# Mutating an antibody Fv against a peptidase inhibitor family I36 protein

The target is a peptidase inhibitor family I36 protein from Actinomycetes, and the binder is an antibody Fv made of a VH and a VL.

Target sequence: MSAISARVRPLRVAVPLAASIGLLLSTGSGTAQADTTADPATACPFSRTLCLFDQPDYNGARFTAQSLNPPTGVCVDLVEHGWGGTRARSAVNNAPQTPVLFAGSDCTGSPLPLSGNGLNASFTFDAKSVIVH
Starting design: VH: DVQLQESGPSLVKPSQTLSLTCSVTGDSIEYQPASWIRKFPGNRLEYMGYVDFDDNTDYNPSLKSRISITRDTSKNQYYLDLNSVTTEDTATYYCANNFFRYWGQGTLVTVSA VL: DIVLTQSPATLSVTPGNSVSLSCRASQSVDSSLHWYQQKSHESPRLLIKAASTLVSGIPSRFSGSGSGTDFTLSINSVETEDFGMYFCQQDSSDPLTFGGGTKLEIK

The two are predicted to dock like this:
Amino acid sequence: MSAISARVRPLRVAVPLAASIGLLLSTGSGTAQADTTADPATACPFSRTLCLFDQPDYNGARFTAQSLNPPTGVCVDLVEHGWGGTRARSAVNNAPQTPVLFAGSDCTGSPLPLSGNGLNASFTFDAKSVIVH
Amino acid sequence: DVQLQESGPSLVKPSQTLSLTCSVTGDSIEYQPASWIRKFPGNRLEYMGYVDFDDNTDYNPSLKSRISITRDTSKNQYYLDLNSVTTEDTATYYCANNFFRYWGQGTLVTVSA
Amino acid sequence: DIVLTQSPATLSVTPGNSVSLSCRASQSVDSSLHWYQQKSHESPRLLIKAASTLVSGIPSRFSGSGSGTDFTLSINSVETEDFGMYFCQQDSSDPLTFGGGTKLEIK
């Protein structure tokens, strides 16, 4: 079991632009606002990686985490990386098992499993840590 | 505070099955991986295996088919079964969870005829 | 199996002095090397994870360094409460293995 090793990557924003499609549709409907829905594959293009985003629908700043010895999990401290609290609002998980957010440090306390088959388009949870596989 | 406590027999005869329970208080085990580790006379530590929250297991090849690690989330307990013990299985047995952050106090099991 | 060789087997020190404990792996474990303290009649306590990350609640006089095959646990200004066994452990390759330990004792 390699449960306590992790690779943690610096934040990188990957925001796909959908404005051209939205603009074409809004000429017919009267809406001017481009609606940006990130493609999960483009927003999180890394194998065996959990991506957290600070806006719903895979938008905004991105935090990545990966277990160095999958499929076993590792506990990642979100507060140390500036991703504690309710900052994460959506997630794409390309690792094999469900990541779990925790309200406590060191992956303790109330859990929120991110079980949307790798895609969690909207959530709010006051987290201090996450299990990543 | 999270606490783990091992319980079970302190004396087991050769060829029998050693069965231990790890009881957890202070947090739920539902999403926690757990391991069993033993310390032999002479202070050698050996990883025995783990169970993950999806009931995936991994066992030390040295123990092969003799070991079974299970859990019951409704009782907040982990279990160790070690079959066909010999005197070489005499050790202090520990359970640990949360990626080895929390350990039980350990229980000495002696295997003797 | 990855063999972790700890040296010295016993290290005698006067409180207030600094010490370094060695752990050498038989093959690279990258940074997947962790350090535990075990005092008499107690369970192991995790001190350092991933070679150099100090665990919350562990005094800052403990530090870890190294990568690959050669790792060091350092204790600045040893206190009387620091005496006991120290183990390294790798989780880079299955099965997980522990070193043979270093006994830190009062001189």

All structures here are models, and every statement about binding is a prediction that rests on scoring a modelled interface, not on a measurement. Residues are numbered sequentially along each chain.

1. The first mutant carried VL S31T + VL D94L, in CDR-L1 and CDR-L3. It is computed to be favorable against the starting design, so it became the running best with both mutations. Neither original side chain had a lasting contact with the target. Afterwards T31 grazed target S5 and L94 grazed target T72, while the whole modelled pose shifted. Leucine removes a negative charge and offers a greasy surface, which may suit this edge of the site, but such light contacts explain little, and the two mutations were not separated.

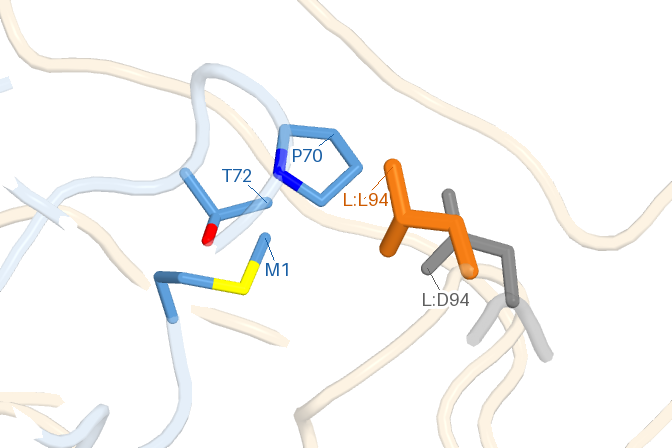
Close-up of VL D94L near target M1, P70 and T72, with the old side chain in gray, the new one in orange and the target's residues in blue. In every panel, a dashed line is a polar contact in that particular model; the discussion ignores those that don't recur across predictions.

2. The next mutant combined VH Y102M in CDR-H3 with VL L96I in CDR-L3. Its predicted binding is weaker, and the running best stayed as it was. Y102 had lightly touched target T108, and L96 had packed against target M1 and S2; neither replacement kept a steady contact. VH Y50 also let go of M1. VL L46 picked up M1, and VL D91 moved from S2 to A3. The likely reason is that these gains did not make up for the lost packing, though the pair cannot be divided into one harmful and one harmless mutation.

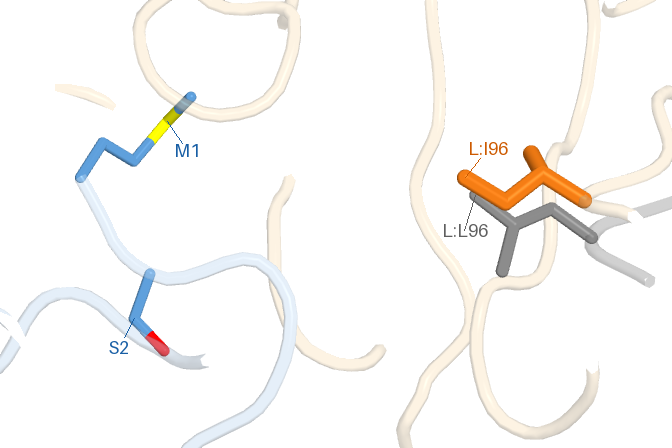
Close-up of VL L96I beside target M1 and S2.

3. VH R101V in CDR-H3 was paired with VL D91K in CDR-L3. This mutant is a poorer predicted binder than the running best and was set aside. R101 had formed a salt bridge with target D106, while V101 had no steady contact at all. D91 had hydrogen-bonded to target S2 and, through its own backbone, to target N69; K91 only brushed M1, I4 and S5. An uncharged valine cannot pair with the acid at D106, which probably contributed to the result, but the change at D91 cost contacts too.

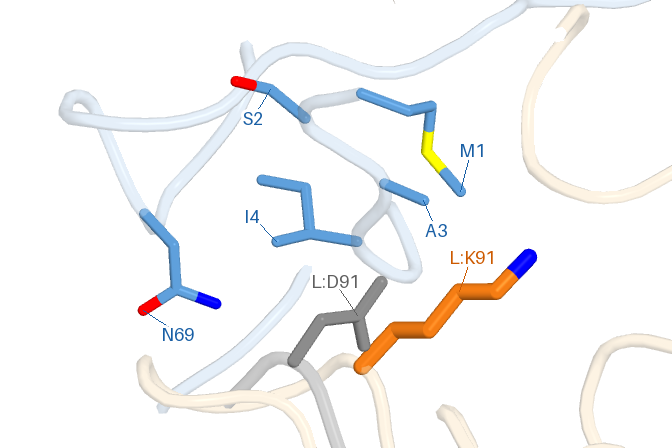
Close-up of VL D91K with target M1, S2, A3, I4 and N69.

4. VH Q32L in CDR-H1 came together with VH F100L in CDR-H3. Predicted affinity is essentially unchanged, and neither mutation was carried forward. The side chain of Q32 had hydrogen-bonded to the backbone of target C107; L32 gave that up and packed against target F102 instead. F100 had rested on target S2, and L100 reached nothing steadily. R101 also lost its packing against D106. One plausible reading is that a new greasy contact roughly offset a lost polar one.

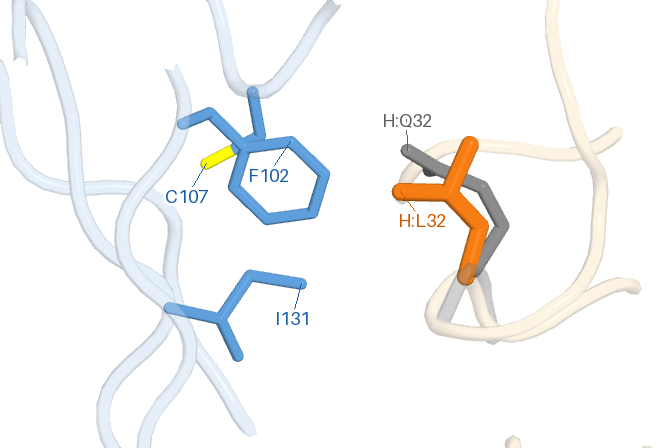
Close-up of VH Q32L near target F102, C107 and I131.

5. VH Q32V was then tried with the same partner, VH F100L. Predicted binding is stronger, and this mutant became the running best, carrying both mutations. V32 gave up the hydrogen bond to C107 and settled against F102, much as L32 had, and L100 again lost S2. The pose shifted: VH D27 gained target T108 and VL L94 gained target P71, while VH Y50, F53 and F99 each lost a contact. Because the two mutants differ only at position 32, the comparison isolates valine as the better predicted choice over leucine there. Valine's smaller size may help, though the contacts alone do not show why. What F100L does by itself remains unknown.

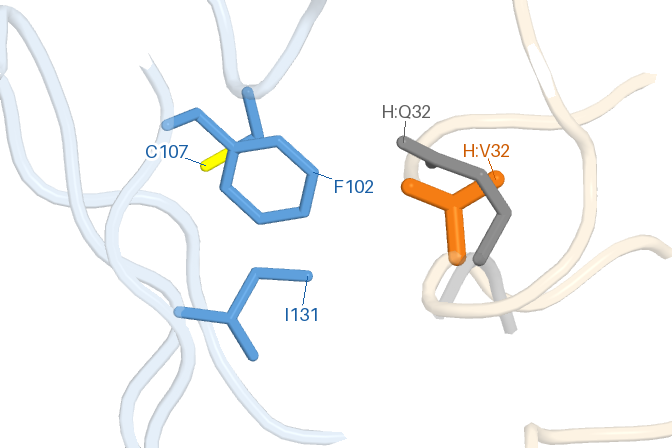
Close-up of VH Q32V near target F102, C107 and I131.

6. VH D52G in CDR-H2 was joined by VL L33F in CDR-L1. The mutant is predicted to bind about as well as the running best, which was kept. D52 had only skimmed target Q97 and H133, and glycine, with no side chain, touched nothing. Position 33 of the VL had no steady target contact before or after. With so little at stake at either position, a flat result is unsurprising.

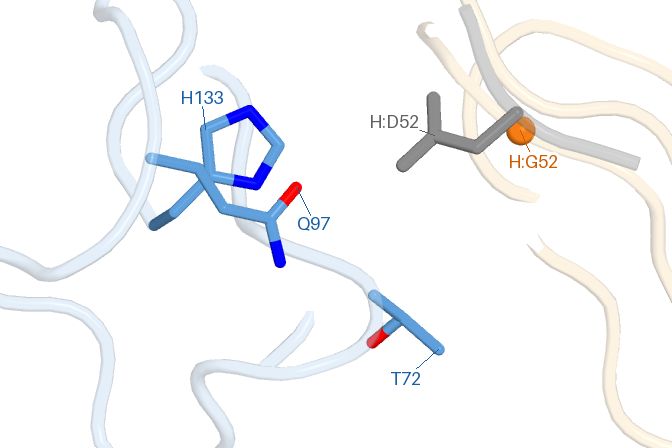
Close-up of VH D52G near target T72, Q97 and H133.

7. VH V32M in CDR-H1 and VH Y50S in CDR-H2 were made together. The combination is computed to be unfavorable, and the running best was retained. M32 lost the packing on target F102. Y50 had leaned on target T72; the side chain of S50 instead hydrogen-bonded to the backbone of target M1. VH F53 gained I131 and H133, and VL S32 gained a hydrogen bond to S5. Serine is much smaller than tyrosine, so lost packing surface may have outweighed these gains, but the effects of the two mutations remain mixed.

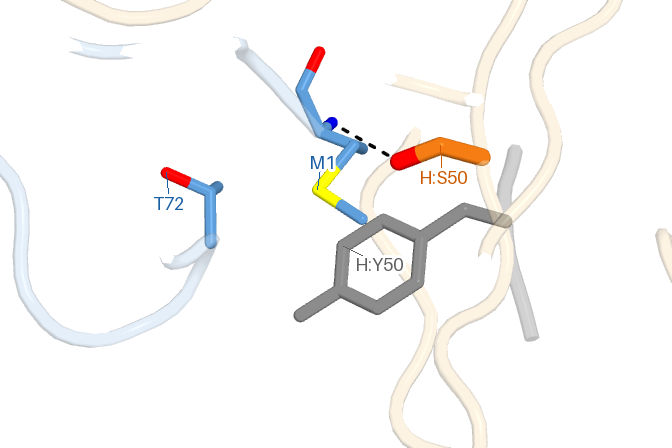
Close-up of VH Y50S beside target M1 and T72.

8. Two neighbors in CDR-H1 changed at once: VH Y31F + VH V32F. Predicted affinity is far lower, and the running best did not change. Y31 had packed among target V100, F102, P111 and P113, with V32 against F102. The mutant gave no binding pose reliable enough to read, so its new contacts cannot be described. Y31F removes a hydroxyl, while V32F adds considerable bulk; either, or both, could be responsible.

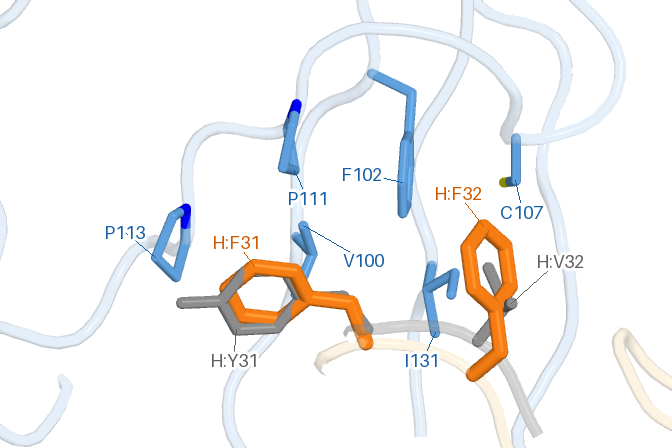
Close-up of VH Y31F and VH V32F near target V100, F102, C107, P111, P113 and I131.

9. VH Y31F appeared again, now with VH F99Q in CDR-H3. This too is a far poorer predicted binder, and it was discarded. F99 had been buried against target G73, V74, C75 and I131. Once more the model did not settle on a trustworthy pose. Polar glutamine is a poor match for a largely greasy patch, which may account for much of the drop. Still, Y31F was present in both of these large losses, so it stays under suspicion without being proven at fault.

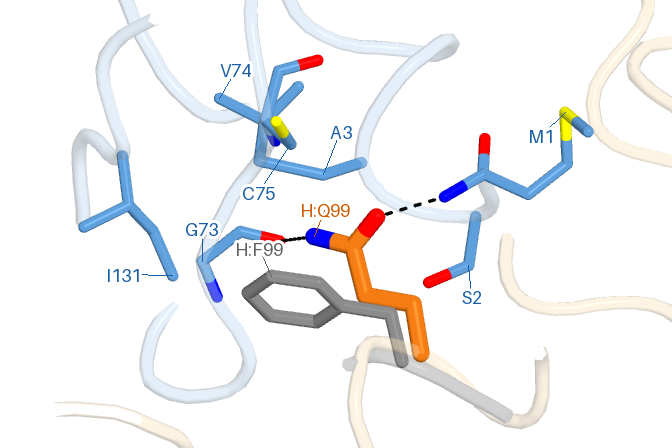
Close-up of VH F99Q near target M1, S2, A3, G73, V74, C75 and I131.

10. VH N56D in CDR-H2 was combined with VL L94V in CDR-L3. Predicted binding is weaker, and the running best stood. Residue 56 lightly touched target Q97 both before and after. L94, however, had packed against target P71, and V94 had no steady contact. Valine is shorter than leucine, which may explain the lost reach, although the added negative charge at position 56 could also have contributed.

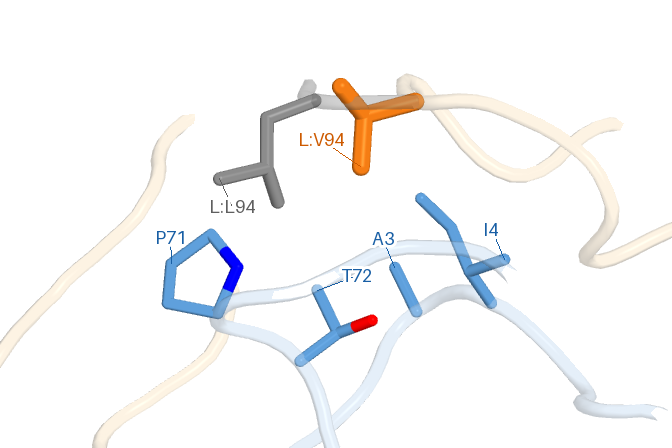
Close-up of VL L94V near target A3, I4, P71 and T72.

11. VL S32N in CDR-L1 was paired with VL K49Y, a framework position. The mutant is computed to be unfavorable and was not kept. N32 actually gained contacts, packing on target S5 and using its side chain to hydrogen-bond to the backbone of target A6. K49 had held a salt bridge with target D106; Y49 packed on M1 instead. Tyrosine carries no positive charge to pair with D106, a likely reason for the loss, though S32N has not been cleared.

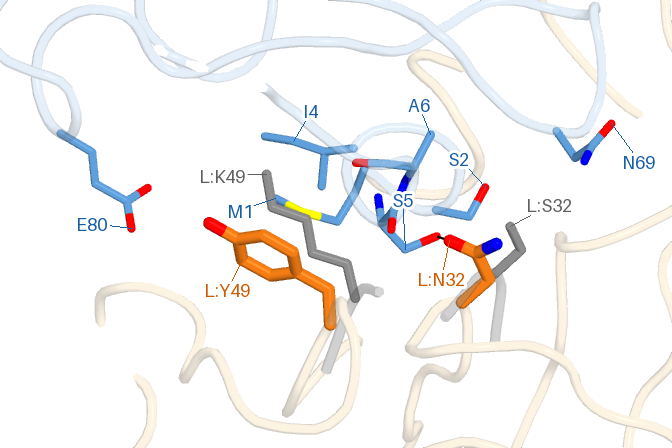
Close-up of VL S32N and VL K49Y near target M1, S2, I4, S5, A6, N69 and E80.

12. VH N98Y in CDR-H3 came with VL T31Q in CDR-L1. Predicted affinity is much lower, and the running best was unchanged. The side chain of N98 had hydrogen-bonded to the backbone of target D106 and C107, whereas T31 had merely grazed S5. No dependable pose emerged for the mutant. Tyrosine is far bulkier than asparagine and may not fit where N98 sat, so N98Y is the likelier culprit, but the pair was never split.

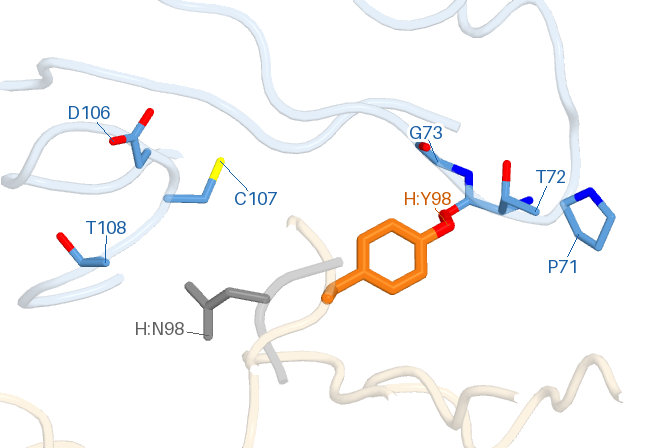
Close-up of VH N98Y near target P71, T72, G73, D106, C107 and T108.

13. VH A34S in CDR-H1 and VL S92V in CDR-L3 were introduced together. This is a better predicted binder, and it became the running best with both mutations. Position 34 had no steady target contact before or after. S92 had just touched target N69; V92 hydrogen-bonded to N69 through its own backbone. Since the valine side chain does not make that bond, the contacts do not fully explain the gain, nor do they say which mutation deserves credit.

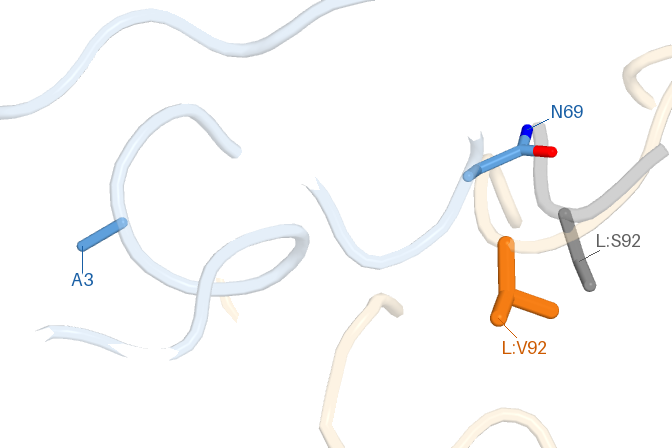
Close-up of VL S92V beside target A3 and N69.

14. VH V32L was tested with VH N56D. Predicted binding is weaker, and neither mutation was kept. L32 packed on target F102 and I131, more firmly than V32 had. Against that, N56 had hydrogen-bonded to target Q97, while D56 only skimmed it, and Y31 lost its contact with F102. Extra grease at position 32 evidently did not compensate in the model, perhaps because the larger leucine disturbed its neighbor Y31.

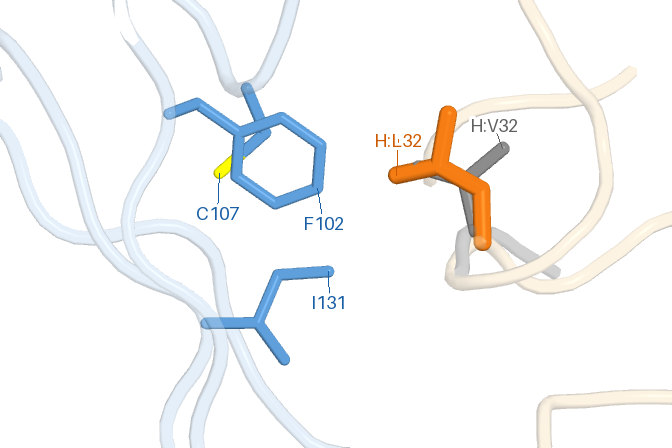
Close-up of VH V32L near target F102, C107 and I131.

The best design overall is the mutant from trial 13, which is predicted to bind far more strongly than the starting design. It carries VH Q32V, A34S and F100L, and VL S31T, S92V and D94L.

Final design: VH: DVQLQESGPSLVKPSQTLSLTCSVTGDSIEYVPSSWIRKFPGNRLEYMGYVDFDDNTDYNPSLKSRISITRDTSKNQYYLDLNSVTTEDTATYYCANNFLRYWGQGTLVTVSA VL: DIVLTQSPATLSVTPGNSVSLSCRASQSVDTSLHWYQQKSHESPRLLIKAASTLVSGIPSRFSGSGSGTDFTLSINSVETEDFGMYFCQQDVSLPLTFGGGTKLEIK

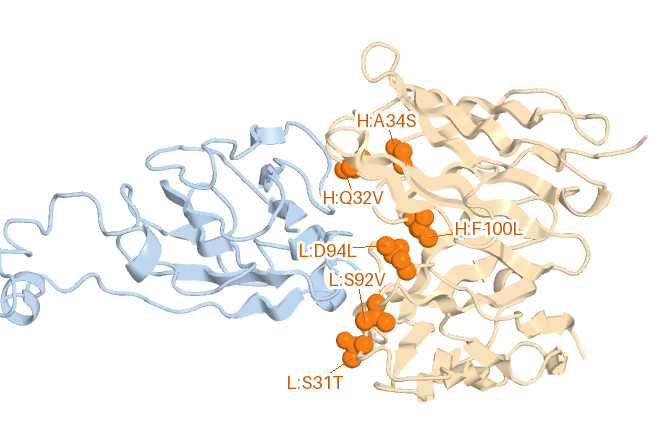
The whole final complex, with the target in pale blue, the binder in pale orange and the side chains that differ from the start as orange spheres.

What this target wants from a binder, as far as the predictions go, is a greasy, aromatic core ringed by well-placed polar and charged contacts. In the VH, Y31 covers V100, F102, P111 and P113, and F99 fills the patch around G73, V74, C75 and I131. The predictions favor keeping both aromatics, and keeping tyrosine rather than phenylalanine at 31, though Y31F was never tested alone.

Target D106 calls for positive charge, supplied by VH R101 and VL K49; both mutants that replaced one of these with an uncharged residue were predicted to be weaker. The N98 side chain suits the exposed backbone of D106 and C107, and a bulky replacement there is best avoided. N56 is worth keeping for Q97, since both mutants with aspartate there fared worse, each alongside another mutation.

At VH position 32, a small greasy valine is favored. Leucine was the poorer choice in a direct comparison, and methionine and phenylalanine appeared only in weaker mutants. At VL position 94, leucine is favored over aspartate and valine, with the caveat that other mutations accompanied each change. VH D52 and VL L33 seem to matter little. The gains tied to VL S92V and VH A34S are best treated as a pair until each is tested alone.